Q: The target is a viral head decoration protein: MALYEKVTLDSNGLIGGPEIALLTKNVELTAAKEMKRGTLLTTTSGKVAATAKAGVADCILAEDTDSKAKVATVYISGRFNREKLIVAAGDTVDAHEEELRDKNIYLTKLK

The starting binder is a nanobody, numbered sequentially along its chain: EVQLVESGGGLVQPGGSLRLSCAASGFELSEYSMSWVRQAPGKGLEWIGRIAFKGDTAYNPSLKSLVTISRDNSKNTLYLQMNSLRAEDTATYYCARNRDGSYDDDDHDLDYWGQGTTVTVSS

Where do they meet?

A: Mostly on target loops. The binder's CDR2, positions 52 to 56, gathers around target E34, making backbone hydrogen bonds to it and touching target M35, K36 and D64 to S67. Binder E31 in CDR1 and D100 in CDR3 engage target K36. Also in CDR3, R99 hydrogen-bonds to the backbone of target V87, and Y103 rests against target K33. All structures and binding outcomes here are computed predictions, not measurements.

Q: Does F to K at position 53 hurt or help binding?

A: It hurts predicted binding, so the starting design remains the incumbent. Binder F53 lies against target E34, M35, K36 and D64, whereas the mutant has no reliable pose. Lysine probably cannot replace the ring's broad nonpolar face.

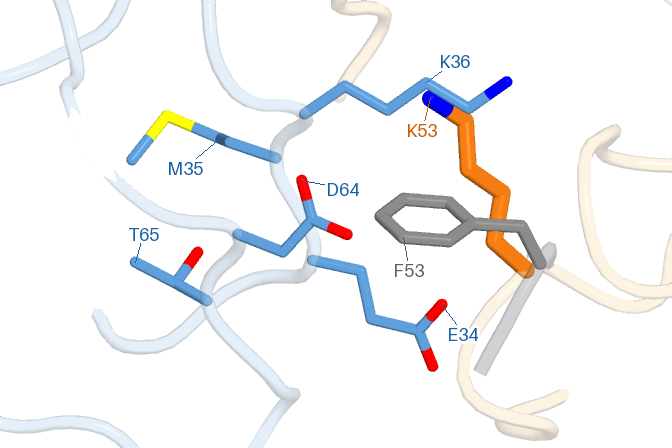
F to K at position 53, overlaid on the earlier pose, with the old side chain gray, the new one orange and target E34, M35, K36, D64 and T65 blue. The close-ups each come from a single predicted structure, whose polar contacts are dashed; only those that persist from model to model count as bonds in the text.

Q: Should D to S at position 56 count as a gain of binding?

A: Yes, the predicted gain is large, and this mutant becomes the incumbent. Serine gives up aspartate's contact with target S67 but keeps the backbone hydrogen bond to target E34, adding packing and a side-chain hydrogen bond there. Binder Y103 also gains contact with target I86 and a hydrogen bond to the backbone of target T51. A small, neutral hydroxyl plausibly suits the glutamate better than another negative charge.

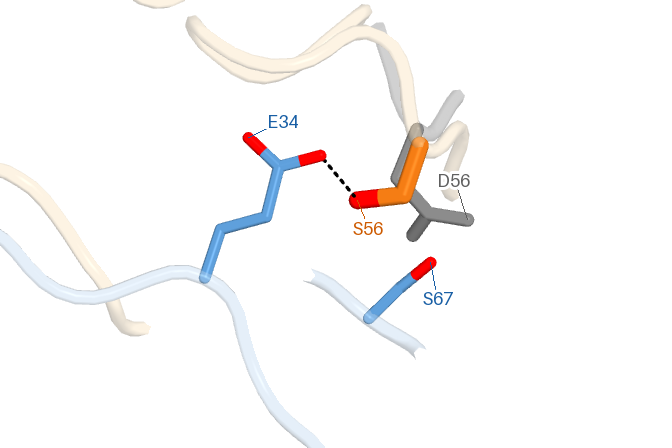
D to S at position 56, with target E34 and S67.

Q: Does F to W at position 53 sacrifice binding strength?

A: Yes, a great deal of predicted strength is lost. Phenylalanine fits against target E34, M35 and K36, but with tryptophan the binder cannot be placed with confidence. The larger ring system may not fit.

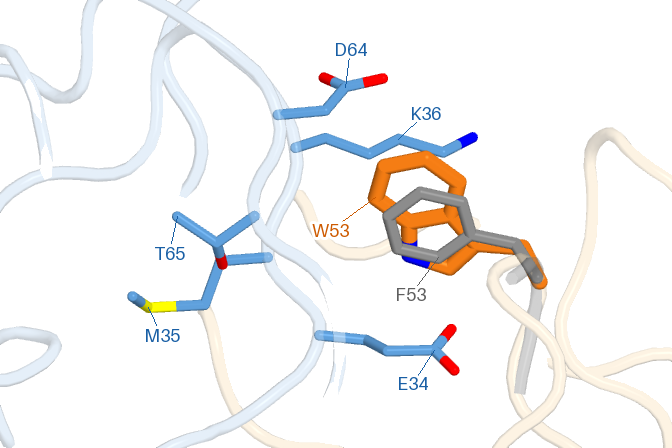
F to W at position 53, overlaid on the earlier pose beside target E34, M35, K36 and D64.

Q: Would you keep or drop F to Y at position 53?

A: Drop it; predicted binding suffers badly. Phenylalanine's packing on target E34 to K36 gives way to an uncertain pose. Tyrosine adds only a hydroxyl, so this spot may lack either room or a partner for that group.

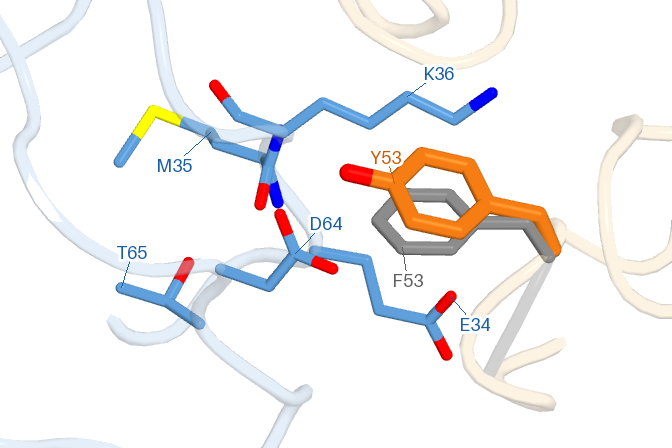
F to Y at position 53, overlaid on the earlier pose beside target E34, M35, K36 and D64.

Q: Does R to K at position 99 make a stronger binder than the incumbent?

A: No, it is predicted to be far weaker. Arginine bonds to the backbone of target V87 and touches target A89, while lysine holds no lasting contact. The pose shifts: binder D109 meets target A89, but binder Y103 loses target T39, T51 and I86. Positive charge alone seems insufficient without arginine's reach and hydrogen-bonding geometry.

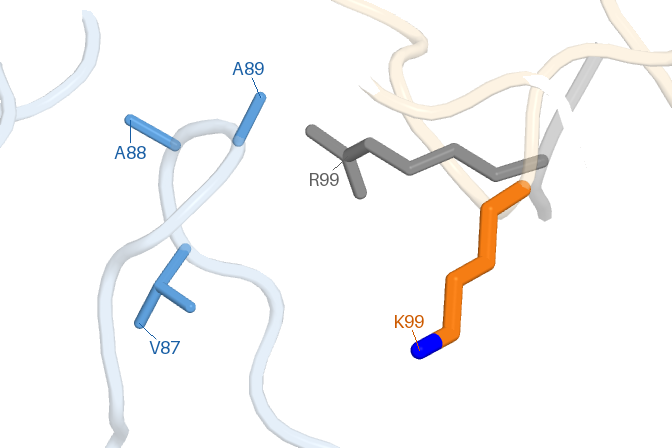
R to K at position 99, with target V87, A88 and A89.

Q: Does S to N at position 56 help or hurt?

A: It hurts predicted binding severely. Serine packs and hydrogen-bonds against target E34, but the mutant finds no dependable pose. Asparagine can donate hydrogen bonds too, which suggests that serine's small size matters.

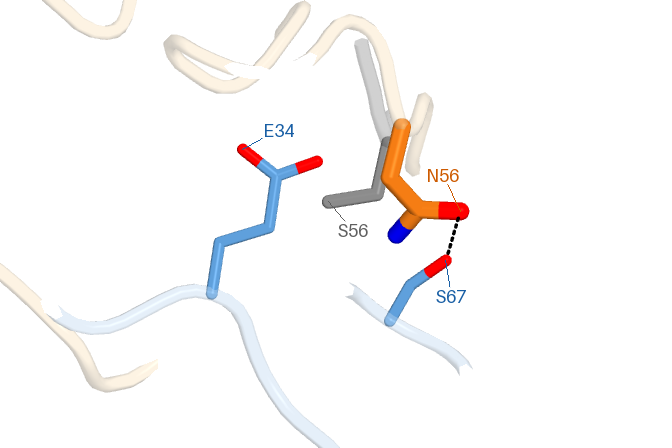
S to N at position 56, with target E34 and S67.

Q: Is D to Y at position 100 a gain-of-binding substitution?

A: Yes, it gains predicted binding and joins S56 in the incumbent. Aspartate's salt bridge to target K36 is replaced by packing against target K36 and I86. Binder E31 now forms a salt bridge with that lysine, and binder Y103 touches target K33, though binder K54 loses target D64. The ring probably covers nonpolar surface that aspartate leaves exposed.

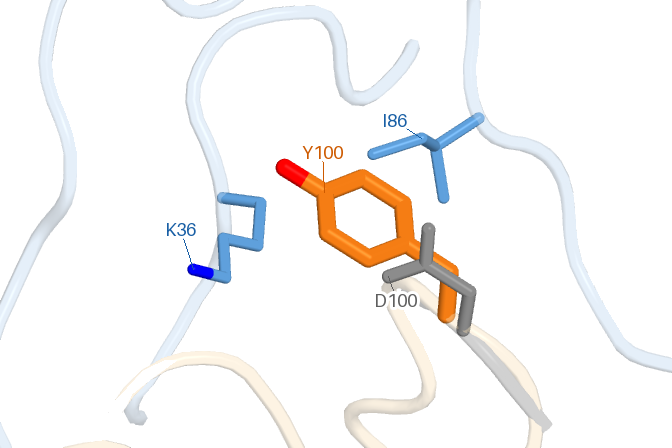
D to Y at position 100, with target K36 and I86.

Q: Does A to L at position 52 cost binding strength?

A: Yes, modelled strength falls. Leucine touches target E34 as alanine does, but binder K54 loses its contact with target T65. The branched side chain may nudge the loop out of place.

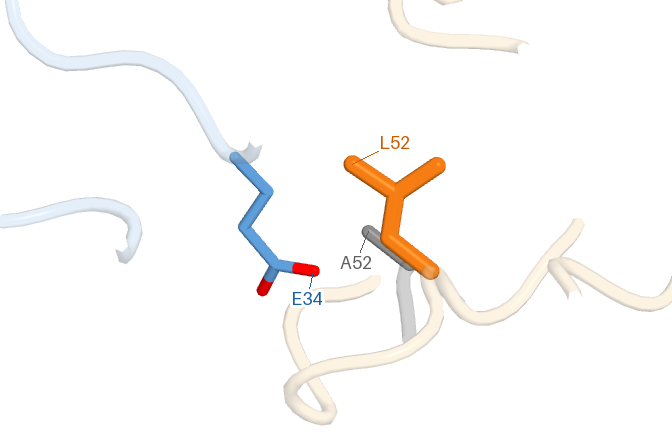
A to L at position 52, with target E34.

Q: Would you keep Y to L at position 100, or drop it?

A: Drop it; binding is expected to suffer. Both side chains lie against target K36 and I86, but binder Y103 rearranges. It gains packing on target E34 and hydrogen bonds to target T39 and the K36 backbone, while losing target K33 and its bond to the target A88 backbone. A flat ring at position 100 may support CDR3 better, though these exchanges do not clearly explain the loss.

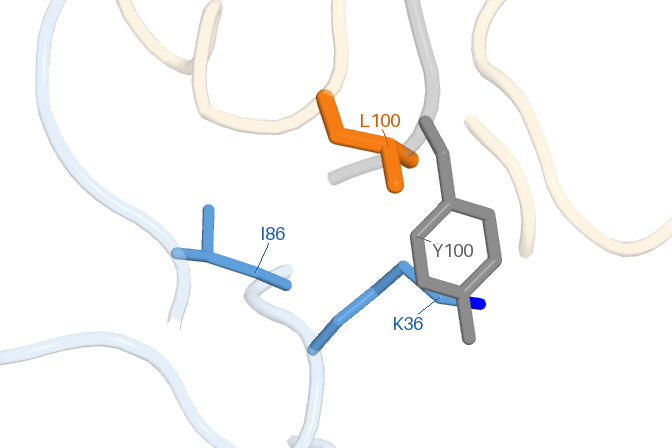
Y to L at position 100, with target K36 and I86.

Q: Is the mutant with R to N at position 99 stronger than the incumbent?

A: No, it is computed to be much weaker. Asparagine, probably too short, keeps neither the bond to the target V87 backbone nor the contact with target A89. Binder E31 loses its salt bridge, and binder Y103 leaves target K33 and M35. New contacts from binder K54 to target D64 and binder D109 to target A89 do not compensate.

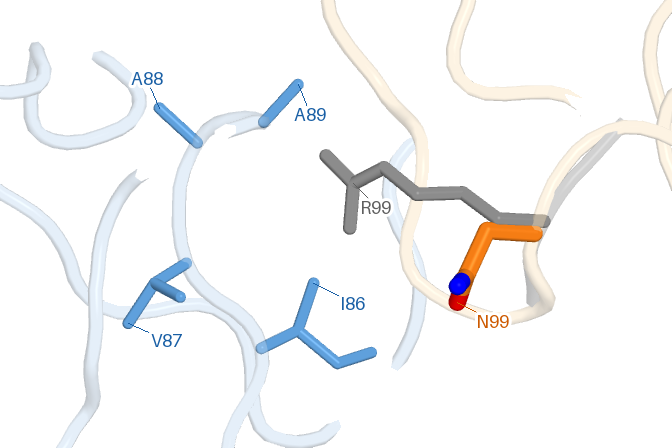
R to N at position 99, with target I86 to A89.

Q: Does A to Y at position 52 hurt or help?

A: It helps predicted binding, and is carried forward with S56 and Y100. Tyrosine rests against target E34, as alanine does, so the contacts alone do not explain the gain. Its flat ring may cover the glutamate in a way that neither alanine nor branched leucine can.

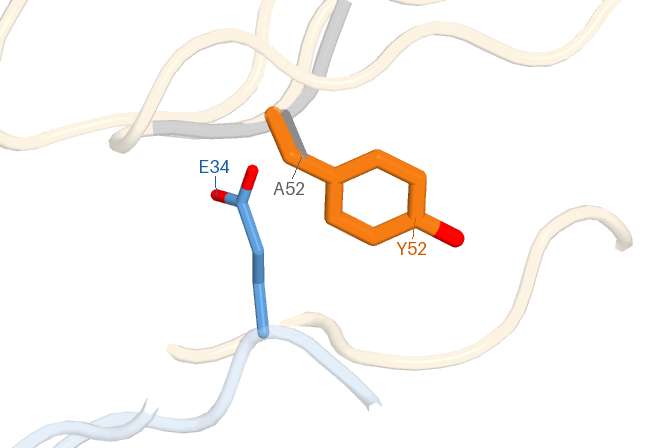
A to Y at position 52, with target E34.

Q: Should F to Q at position 53 be considered a gain of binding?

A: No, it loses heavily in the predictions. Phenylalanine's contacts with target E34, M35, K36 and D64 give way to an unreliable pose. Together with lysine, tryptophan and tyrosine, glutamine suggests a need for a nonpolar side chain of just phenylalanine's size.

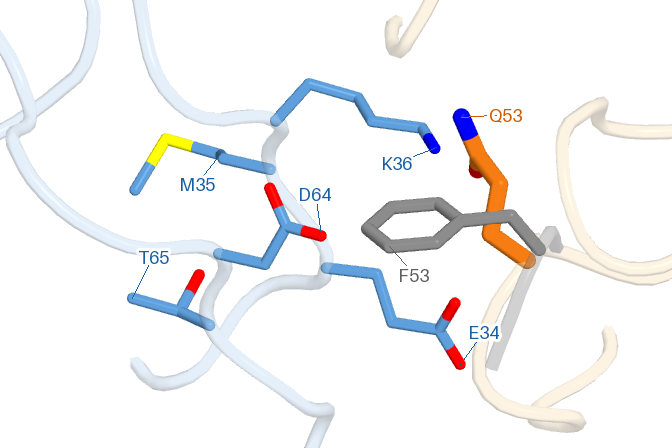
F to Q at position 53, overlaid on the earlier pose beside target E34, M35, K36 and D64.

Q: Does K to T at position 54 sacrifice strength?

A: Yes, predicted strength drops. Threonine still touches target E34 and D66, but loses target T65 and the backbone hydrogen bond to E34. Binder F53 and G55 lose their backbone bonds to that glutamate too, as does binder E31 to target K36. Branching close to the backbone may distort the loop.

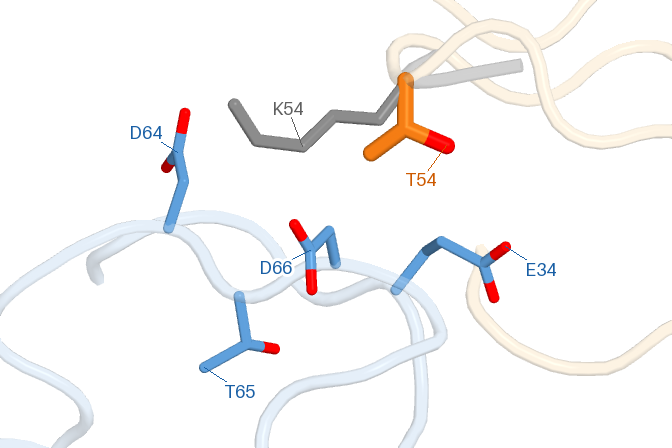
K to T at position 54, with target E34, D64, T65 and D66.

Q: Is G to I at position 101 one to keep or drop?

A: Drop it; modelled binding suffers greatly. Glycine only grazes target K36 and I86, and with isoleucine no convincing pose emerges. There may be no room for a bulky side chain, or the loop may need glycine's backbone freedom.

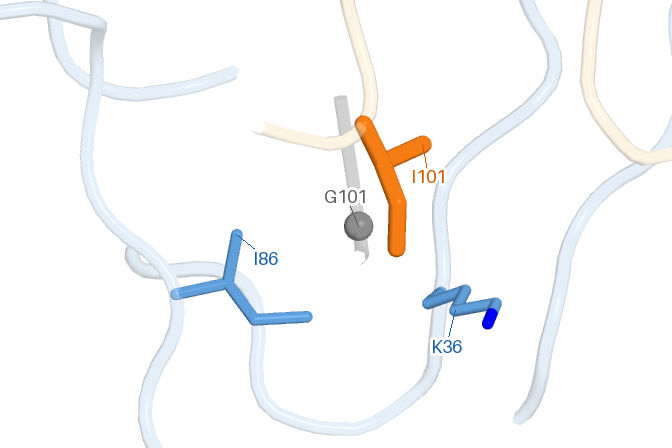
G to I at position 101, with target K36 and I86.

Q: Does Y to N at position 52 give stronger binding than the incumbent has?

A: No, predicted binding is far weaker. Asparagine trades the ring's packing on target E34 for a hydrogen bond. Meanwhile, binder F53 and K54 lose their backbone bonds to that glutamate, and K54 leaves target T65. The new bond may come at the expense of the loop's existing grip.

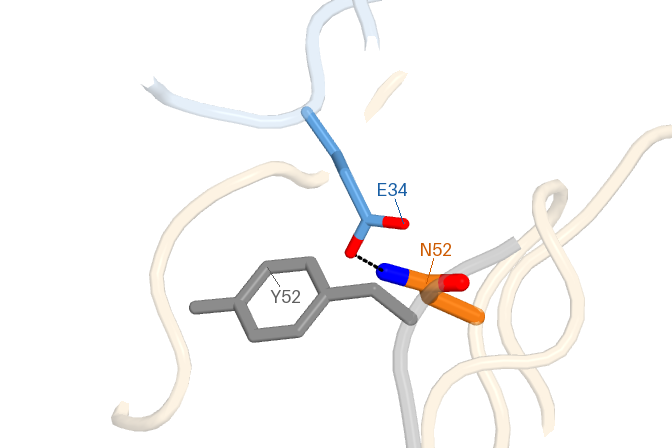
Y to N at position 52, with target E34.

Q: Does E to S at position 31 help or hurt?

A: Neither; predicted binding is about the same, and the incumbent keeps E31. Serine loses the salt bridge to target K36 but retains the backbone hydrogen bond, so the charge pair appears to add little.

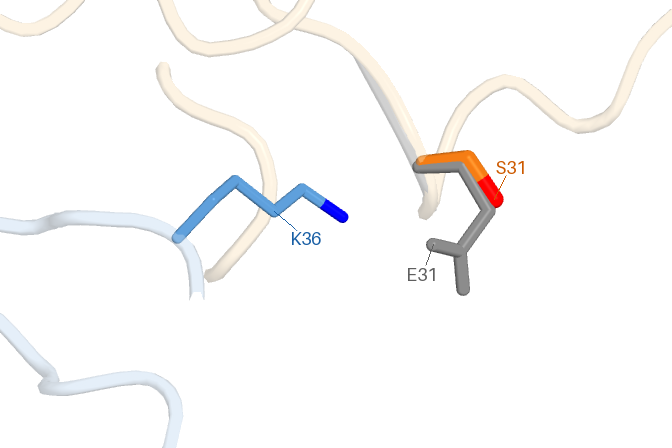
E to S at position 31, with target K36.

Q: Does R to I at position 99 count as a gain of binding?

A: No, it is predicted to lose binding. The bond to the target V87 backbone disappears, isoleucine makes no persistent contact, and binder D104 loses its salt bridge to target K33. Like lysine and asparagine, isoleucine apparently cannot replace arginine's long hydrogen-bonding side chain.

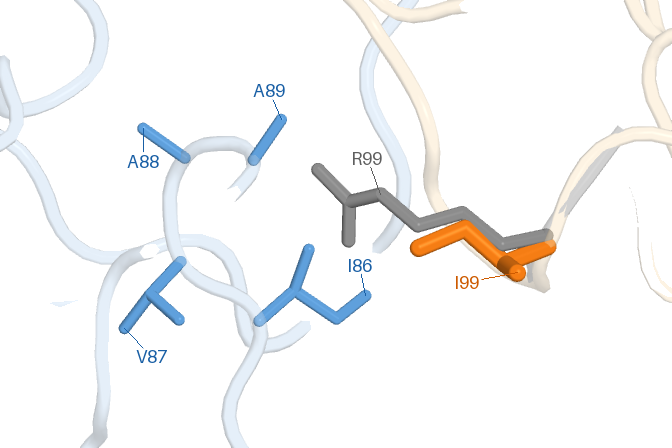
R to I at position 99, with target I86 to A89.

Q: Which design ranks best overall?

A: The one combining A to Y at position 52, D to S at position 56 and D to Y at position 100. It has a confidently modelled interface and is predicted to bind far better than the start.

Its sequence is: EVQLVESGGGLVQPGGSLRLSCAASGFELSEYSMSWVRQAPGKGLEWIGRIYFKGSTAYNPSLKSLVTISRDNSKNTLYLQMNSLRAEDTATYYCARNRYGSYDDDDHDLDYWGQGTTVTVSS

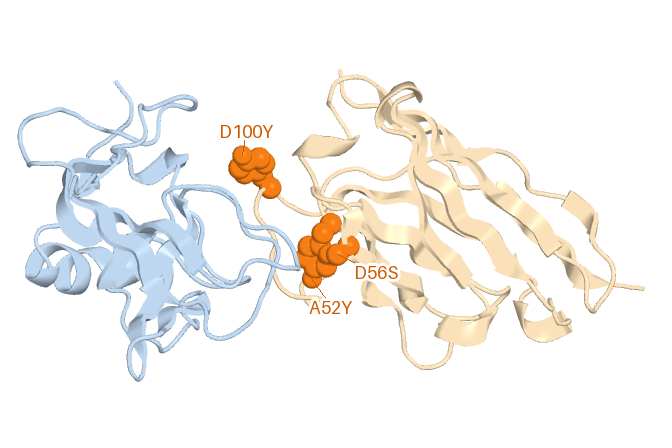
The whole final complex, with the target pale blue, the binder pale orange and the side chains that differ from the start as orange spheres.

Q: What does this target want from a binder?

A: The predictions favor a CDR2 that holds target E34 through backbone hydrogen bonds from binder positions 53 to 56. Among the side chains compared, they prefer tyrosine's flat ring at 52, phenylalanine at 53, lysine at 54 and serine's small hydroxyl at 56.

In CDR3, they favor arginine at 99 to reach the target V87 backbone, tyrosine at 100 against target K36 and I86, and glycine at 101. Binder Y103 packs broadly and bonds to the backbones of target T51 and A88, though no substitution tests it directly. Binder position 31 tolerates losing its charge.

The predictions argue against aspartate or asparagine at binder position 56, leucine or asparagine at 52, threonine at 54, aspartate or leucine at 100, and bulk at 101. They also warn against trusting resemblance: tyrosine for phenylalanine at 53 and lysine for arginine at 99 look conservative, yet both sharply weaken predicted binding.